# Reshaping a minibinder against an M23 metallopeptidase

The target is an M23 family metallopeptidase from Nocardioides, possibly just one domain of it. The binding site consists mostly of loops, with a short stretch of strand.

Target sequence: MTINHLARRKFTPAQLLALARDNARARWRRGRAVVPVRSSDGVTPYPTTYPYGVKSSAYAAGRHTGEDHACPVGSLAVATAPGTVEYAGPASARWGSAYGNQVIVRTADNRYDYAHNHLSSWKVSAGQKVQPGDVLGLTGATGNVTGPHSHFEARAAGGRYGSDVHPIRVKVNGPARRARLAKAKK

Starting binder, 63 residues with three helices: MKKELKEFIEKYKRYVAENFPDAGAPIRDLKKSAKDPEQRELIMEGFGLTKEQFDEFLKELER

Computed backbone of the complex, before any changes:
């Protein structure tokens, strides 16, 4: 197995992050999923390792209300949709201490709030506008967790615990995804 | 394809071992939820796996 060190030497860390951001924006425009967690250099997306909706008595809602992305502490939490930061800081009172440090984004269409949870730090402020791929913070293991991961959760805008929706709503272009959901529902 | 799915399964197993006192519990919960066709579709969509990949994933969790 050969690592292509020459390709990596052609880009600075800042250039790699910009390329990852530009790719995320292009994916959003094409109606493709934007993964909310990437490696610290921006290159490698970390896939979902525990999905939304799995039923379990371990959760007060009776189900996993978001999706988890296993990742090293210090990975990048990145915006998956255009929006405005509603909150960035330690666990908010509305979401609860179990979520740990978080960044919450209100989608530009005002339909959804989505949160990156268990963060080690945040790099944005409330009121800040974001686009897909923009770095929101660094992942961690804060709140009620035993191992490092990001818990990515989407809710109806302004919603409380239990108003969660499938995270796909804020990972792909909304109109195209909504059309697919309406068709699947019959 | 096969290599990428294998790497995903390894990441999944590490995640459950690190984040659950009983790593078997989330696996059992996943399998139970996947018996309902609507939940199965949501789970596959969440993982980003095809039907064939998801069937292979569940099979590998039996080992």
């Amino acid at each position: 197995m050969t690592i292509n060190h020459l390709a990596r030497r052609k880009f600075t860390p800042a250039q790699l992050l910009a390329l990852a951001r530009d790719n995320a924006r292009a994916r959003w425009r094409r109606g493709r999923a934007v993964v909310p967690v990437r490696s610290s250099d921006g290159v490698t997306p970390y896939p979902t390792t525990y999905p939304y909706g799995v039923k379990s008595s371990a959760y007060a809602a009776g189900r996993h209300t978001g999706e988890d992305h296993a990742c090293p502490v210090g990975s990048l939490a990145v915006a998956t949709a255009p929006g405005t930061v509603e909150y960035a800081g330690p666990a908010s009172a509305r979401w609860g201490s179990a979520y740990g440090n978080q960044v919450i984004v209100r989608t530009a269409d005002n339909r959804y709030d989505y949160a990156h949870n268990h963060l080690s730090s945040w790099k944005v402020s409330a009121g800040q506008k974001v686009q897909p791929g923009d770095v929101l913070g660094l992942t961690g293991a804060t709140g009620n967790v035993t191992g490092p991961h990001s818990h990515f959760e989407a809710r109806a805008a302004g919603g409380r615990y239990g108003s969660d929706v499938h995270p796909i709503r804020v990972k792909v272009n909304g109109p195209a995804r909504r059309a697919r959901l309406a068709k699947a529902k019959k | 394809m096969k290599k990428e799915l294998k790497e995903f399964i390894e990441k999944y197993k590490r995640y459950v071992a690190e984040n659950f006192p009983d790593a078997g519990a989330p696996i059992r919960d996943l399998k139970k939820s996947a018996k309902d066709p609507e939940q199965r579709e949501l789970i596959m969509e969440g993982f980003g796996l095809t039907k064939e990949q998801f069937d292979e994933f569940l099979k590998e969790l039996e080992r």

Nothing here comes from an experiment: every structure and every change in binding is computed. Each round alters the reference, meaning the best design so far, and is compared with it. Substituted residues always belong to the binder.

## Round 1: proline 26 to glycine, glutamine 39 to alanine, isoleucine 43 to leucine

Pro26 in helix 2 rests on target Tyr50. In helix 3, Gln39 touches target Lys55, and Ile43 meets target Pro51 and Val54. What do these substitutions do to the interaction?

They are predicted to loosen it greatly, leaving no reliable bound structure. Glycine's flexibility and leucine's different branching may both disturb the fit.

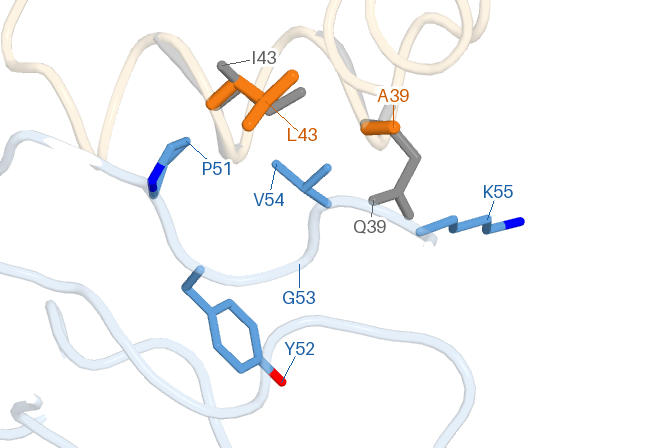
Isoleucine 43 to leucine and glutamine 39 to alanine, overlaid on the reference near target Pro51, Val54 and Lys55, with old side chains gray, new ones orange and target residues blue. Dashes in these pictures mark polar contacts in a single prediction; only those that persist from model to model count as bonds in the text.

## Round 2: proline 26 to tyrosine, isoleucine 43 to valine

Pro26 and Ile43 cover the neighboring target residues Tyr50 and Pro51. If you tried this pair, what would you anticipate?

A steep decline is predicted, with no dependable placement of the binder. Tyrosine may be too bulky, or valine too short.

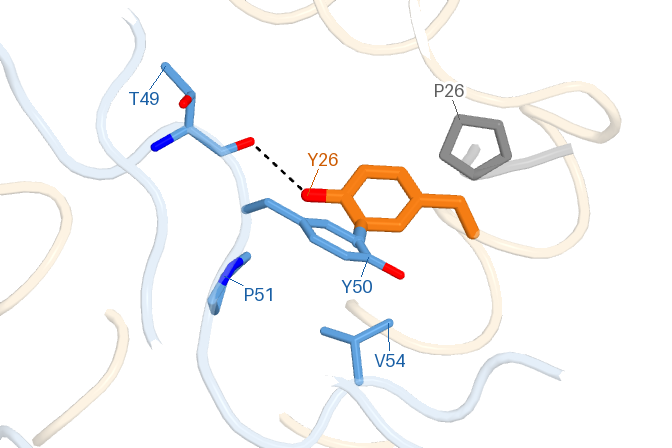
Proline 26 to tyrosine beside target Tyr50 and Pro51.

## Round 3: tyrosine 12 to proline, leucine 42 to valine, isoleucine 43 to tyrosine, glutamate 45 to aspartate

Tyr12 in helix 1 lies against target Thr49 and Tyr50. In helix 3, Leu42 touches target His166, Ile43 meets target Pro51, and Glu45 forms a salt bridge with target Arg177. Does this variant enhance binding?

No, predicted binding falls sharply and no convincing complex emerges. Proline inside a helix is one suspect, since it cannot donate a backbone hydrogen bond.

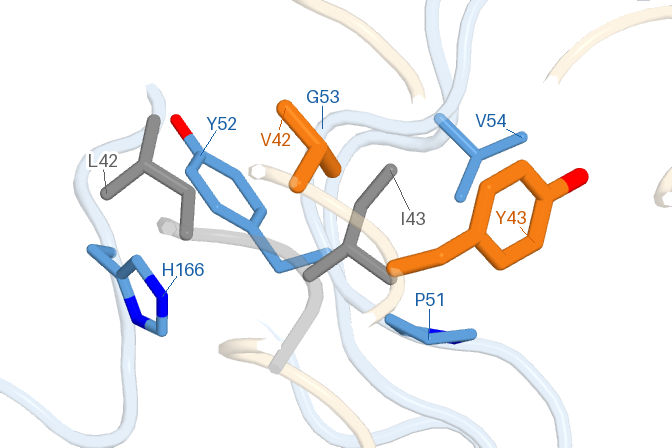
Leucine 42 to valine and isoleucine 43 to tyrosine near target Pro51, Val54 and His166.

## Round 4: tyrosine 15 to asparagine, proline 26 to methionine, leucine 42 to serine, glycine 46 to serine

Tyr15 in helix 1 spans target Thr49, Tyr50, Asp68, Ala70 and His149. Pro26 and Leu42 touch target Tyr50 and His166, while the backbone of Gly46 in helix 3 hydrogen-bonds to target Thr48. What's the verdict?

Predicted binding hardly changes, and the reference stays. Asn15 reaches only target Thr49 and Ala70, and Met26 still touches Tyr50. Both serines hydrogen-bond to target His166, and Ser46 also to Glu67, perhaps offsetting the lost ring.

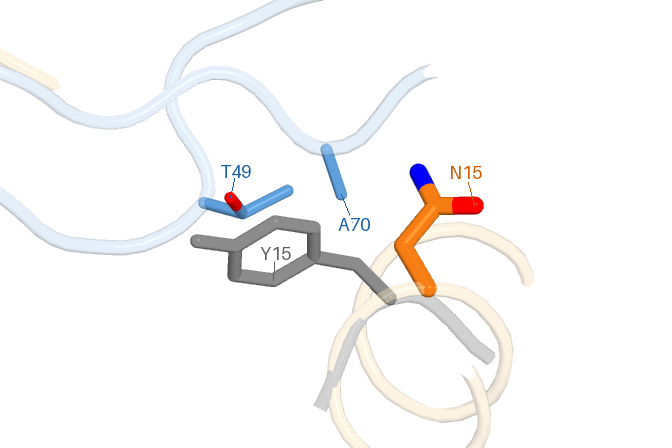
Tyrosine 15 to asparagine near target Thr49 and Ala70, with the old binder overlaid.

## Round 5: glycine 46 to serine, phenylalanine 47 to tyrosine

Gly46 bonds to target Thr48 through its backbone, and neighboring Phe47 lies across target Thr48, Thr49 and Pro51. Does the binder become less sticky?

No, it is predicted to become stickier, and this variant becomes the reference. Ser46 hydrogen-bonds to target Glu67, while Tyr47 keeps the ring contacts and bonds to the backbone of target Thr49. Each added hydroxyl appears to find a partner without adding much bulk.

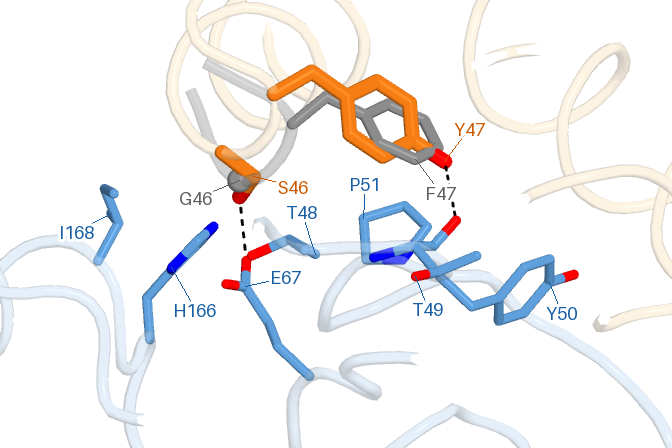
Glycine 46 to serine and phenylalanine 47 to tyrosine near target Thr48, Thr49, Pro51 and Glu67.

## Round 6: tyrosine 12 to tryptophan, leucine 30 to phenylalanine, leucine 42 to asparagine, glutamate 45 to glutamine

Tyr12 touches target Tyr50, and Leu30 in helix 2 touches target Pro51. Leu42 and Glu45 meet target His166 and Ile168. What happens to the interaction?

It loosens in the prediction. Yet the contacts persist, and Trp12 and Asn42 add hydrogen bonds to target Thr49 and His166, so contacts alone do not explain the decline.

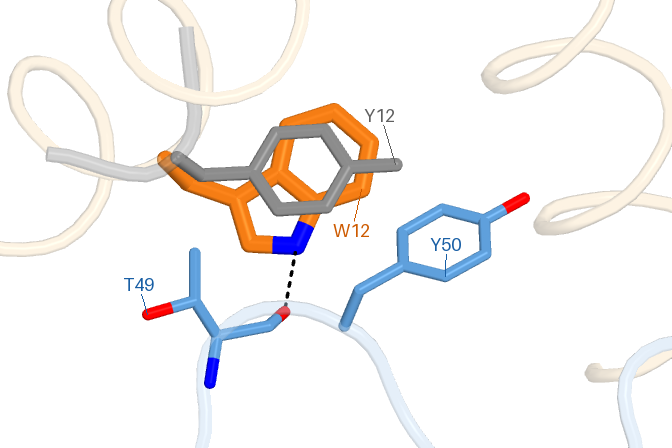
Tyrosine 12 to tryptophan beside target Thr49 and Tyr50.

## Round 7: glutamate 18 to phenylalanine, asparagine 19 to histidine, aspartate 29 to serine

In helix 1, Glu18 makes a backbone hydrogen bond with target Thr146, and Asn19 bonds to target Gly147 and His149. Asp29 in helix 2 bonds to target Ser56. What outcome would you expect?

A large decline is computed, with no trustworthy complex. These polar contacts may depend on precise side-chain length and geometry.

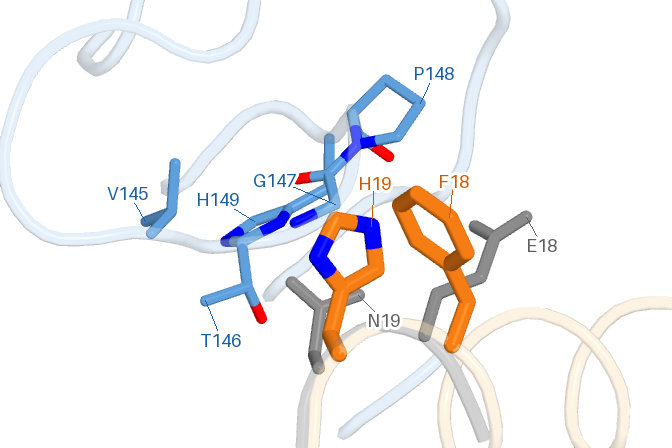
Glutamate 18 to phenylalanine and asparagine 19 to histidine, overlaid on the reference near target Thr146, Gly147 and His149.

## Round 8: phenylalanine 8 to tryptophan, aspartate 29 to tryptophan

Phe8 in helix 1 grazes target Thr48, and Asp29 hydrogen-bonds to target Ser56. Do two tryptophans enhance binding?

No, predicted binding is much weaker, and the binder's position becomes uncertain. Crowding, or losing the aspartate's hydrogen bond, could be responsible.

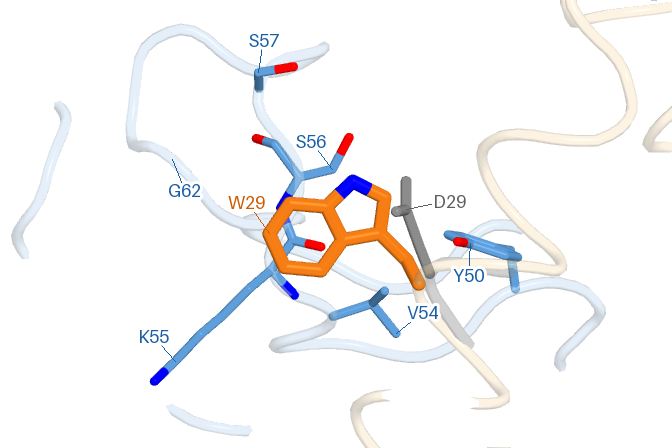
Aspartate 29 to tryptophan, overlaid on the reference near target Lys55 and Ser56.

## Round 9: tyrosine 12 to phenylalanine, tyrosine 15 to phenylalanine, proline 26 to alanine, serine 33 to asparagine

Tyr12, Tyr15 and Pro26 all touch target Tyr50, and Tyr15 hydrogen-bonds to target Asp68. Ser33 in helix 2 bonds to the backbone of target Lys55. How does binding fare?

Favorably: it is predicted to strengthen, and all four substitutions enter the reference. Phe15 loses the hydrogen bond but keeps its packing, Phe12 also reaches target Thr49, and Asn33 meets target Val54. Ala26, joined by the binder's Val16 and Phe20, touches target Tyr50. A snugger nonpolar cluster may be the reason, though no substitution is tested alone.

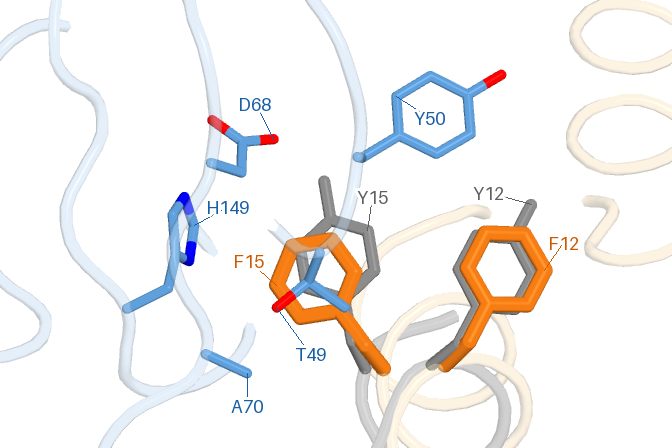
Tyrosines 12 and 15 to phenylalanine near target Thr49, Tyr50 and Asp68.

## Round 10: phenylalanine 15 to asparagine, valine 16 to proline, phenylalanine 20 to leucine

Phe15, Val16 and Phe20, the last in the loop after helix 1, gather around target Tyr50. Is this variant less sticky?

Yes, far less in the prediction, which yields no credible complex. Asn15 is tolerated in round 4, so suspicion falls on the helix-breaking proline, the lost ring at 20, or the combination.

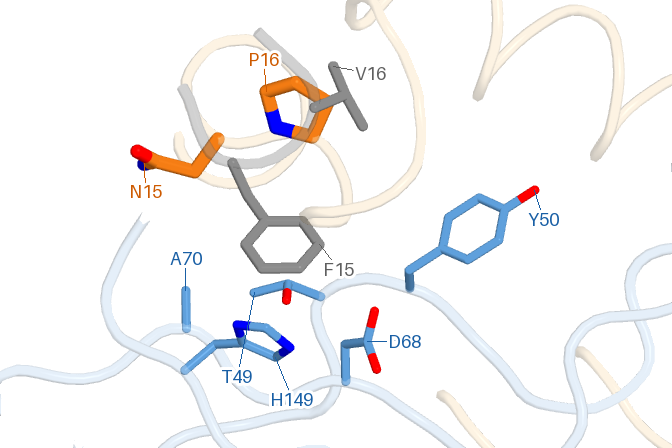
Phenylalanine 15 to asparagine and valine 16 to proline near target Thr49 and Tyr50.

## Round 11: phenylalanine 12 to arginine, phenylalanine 20 to isoleucine

Both rings touch target Tyr50, and Phe12 also covers target Thr49. What does replacing them do to the interaction?

It is predicted to loosen markedly. Arg12 bonds to the backbone of target Thr48 but leaves Tyr50, which Ile20 still touches. The new bond probably cannot repay the lost aromatic packing.

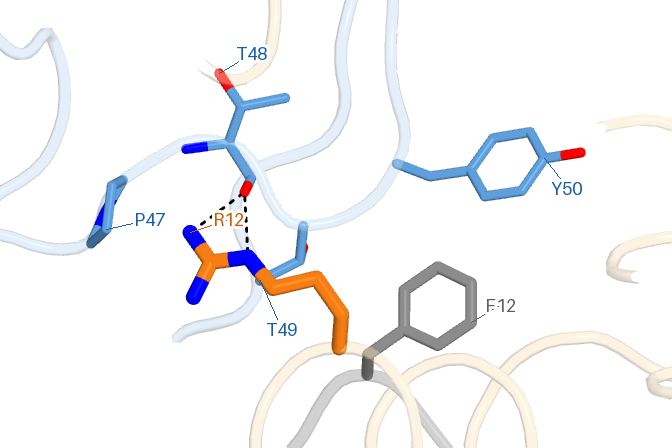
Phenylalanine 12 to arginine near target Thr48, Thr49 and Tyr50.

## Round 12: glutamate 45 to phenylalanine, serine 46 to arginine

Glu45 touches target Ile168 and pairs with target Arg177, while Ser46 sits against target Thr48. What would you anticipate?

A severe predicted decline, with no well-defined binding mode. A salt-bridge partner is gone, and arginine may not fit where glycine and serine do.

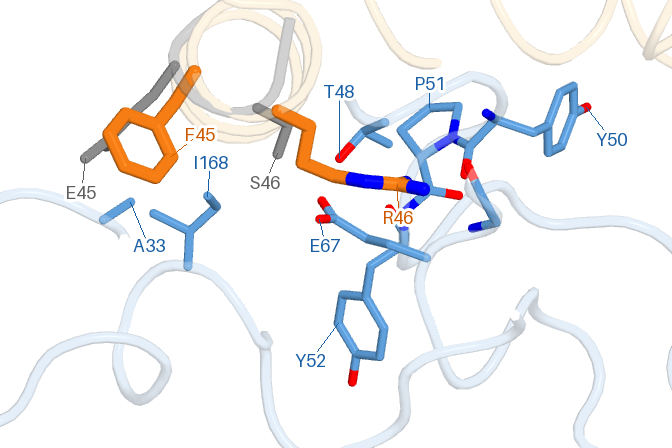
Glutamate 45 to phenylalanine and serine 46 to arginine, overlaid on the reference near target Thr48, Glu67 and Ile168.

## Round 13: phenylalanine 15 to isoleucine, glutamate 38 to histidine, leucine 42 to isoleucine

Phe15 spans the target from Tyr50 to His149. In helix 3, Glu38 pairs with target Arg169, and Leu42 touches target His166. Is binding enhanced?

No, it is predicted to drop greatly, and the binder shifts. Ile15 moves to target Tyr46 and Pro47, Ile42 adds target Tyr52, and His38 finds no lasting partner. The binder's Phe12 and Val16 leave target Tyr50, suggesting the cluster loosens.

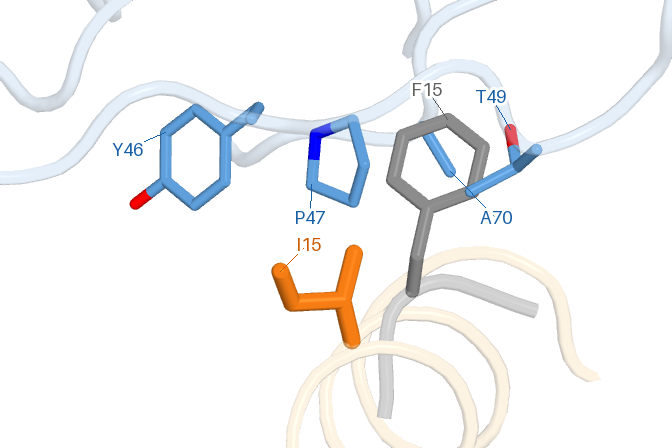
Phenylalanine 15 to isoleucine near target Tyr46, Pro47 and Ala70, with the old binder overlaid.

## Round 14: phenylalanine 20 to tyrosine, leucine 30 to valine, glutamate 38 to aspartate

Phe20 and Leu30 rest on target Tyr50 and Pro51, and Glu38 pairs with target Arg169. What's the verdict on these conservative substitutions?

Very unfavorable: predicted binding is much weaker, and the binder moves. Tyr20 trades target Tyr50 for Thr49 and Ala70, while Val30 stays on Pro51. Asp38 loses the salt bridge, perhaps for lack of reach.

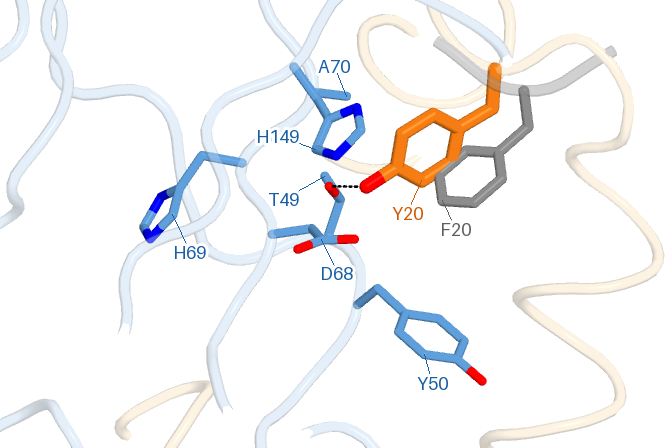
Phenylalanine 20 to tyrosine near target Thr49, Tyr50 and Ala70, with the old binder overlaid.

## Round 15: phenylalanine 15 to valine, leucine 42 to valine, serine 46 to asparagine

Phe15 covers its broad patch around target Tyr50, while Leu42 and Ser46 touch target His166 and Thr48. Does the binder lose stickiness?

Yes, a great deal by the computation, with no reliable placement. Valine's branching near the backbone suits helices poorly, and asparagine may crowd position 46.

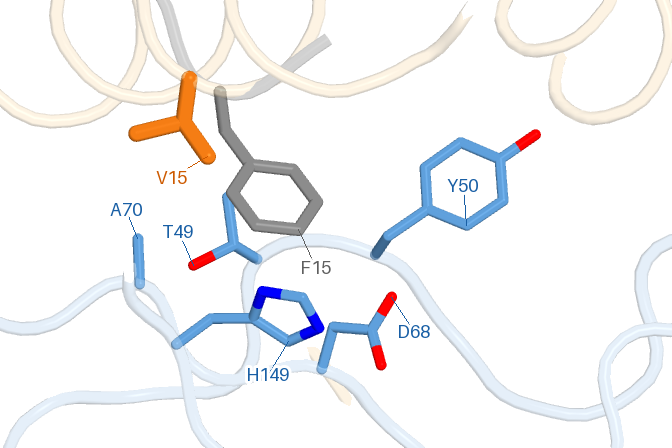
Phenylalanine 15 to valine, overlaid on the reference near target Tyr50, Asp68 and His149.

## Round 16: lysine 11 to isoleucine, leucine 42 to methionine, glutamate 45 to aspartate

Lys11 in helix 1 hydrogen-bonds to the backbone of target Ala70. Leu42 touches target His166, and Glu45 pairs with target Arg177. What becomes of the interaction?

It is predicted to tighten, making this the reference. Ile11 only brushes the target, but Met42 spreads across target Tyr52, His166 and Arg169, and Asp45 switches its salt bridge to Arg169. Methionine's flexible reach and the new pairing plausibly work together.

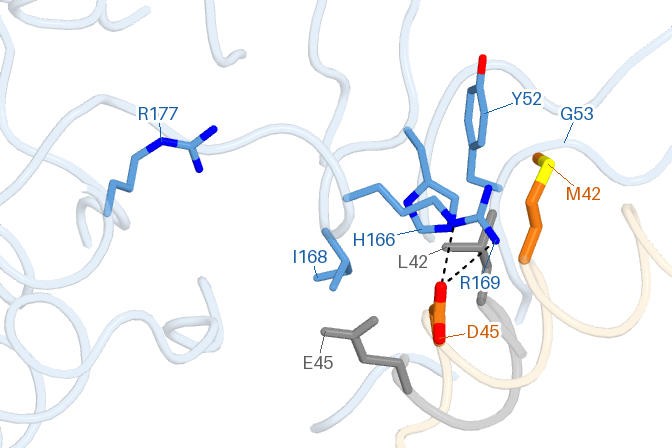
Leucine 42 to methionine and glutamate 45 to aspartate near target Tyr52, His166, Arg169 and Arg177.

## What this target wants from a binder

The best design combines rounds 5, 9 and 16. It is predicted to bind far better than the start, through a confidently modelled interface.

Final sequence: MKKELKEFIEIFKRFVAENFPDAGAAIRDLKKNAKDPEQREMIMDSYGLTKEQFDEFLKELER

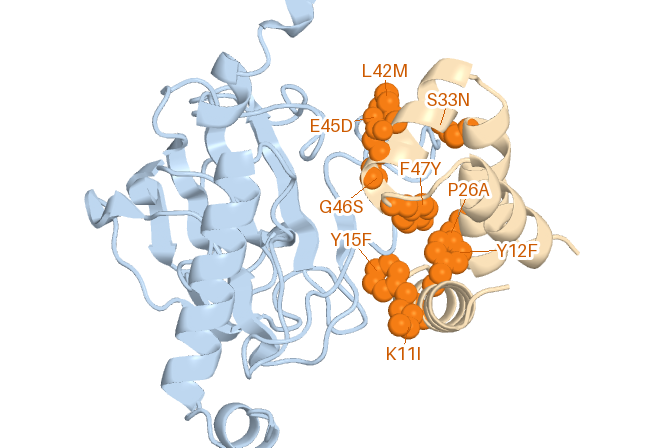
The final complex, with the target pale blue, the binder pale orange and substituted side chains as orange spheres.

Because substitutions come in groups, preferences at single positions remain inferences. The predictions favor a nonpolar wrap around target Thr49, Tyr50 and Pro51, built from the binder's Phe12, Phe15, Val16, Phe20, Ala26, Leu30, Ile43 and Tyr47.

Around that center, they favor well-matched polar groups: binder Asn19 for target Gly147 and His149, Asp29 for Ser56, Asn33 for the Lys55 backbone, and a small Ser46 for Glu67 and His166. Near target Arg169, they favor a flexible methionine at binder position 42 and an acid at 45.

The predictions disfavor variants with prolines inside helix 1, tryptophans at 8, 12 or 29, valine or isoleucine at 15 or 42, or anything larger than serine at 46. Every variant replacing the binder's Phe20, Glu38 or Ile43 is also predicted to bind far worse, even when the replacement is chemically similar.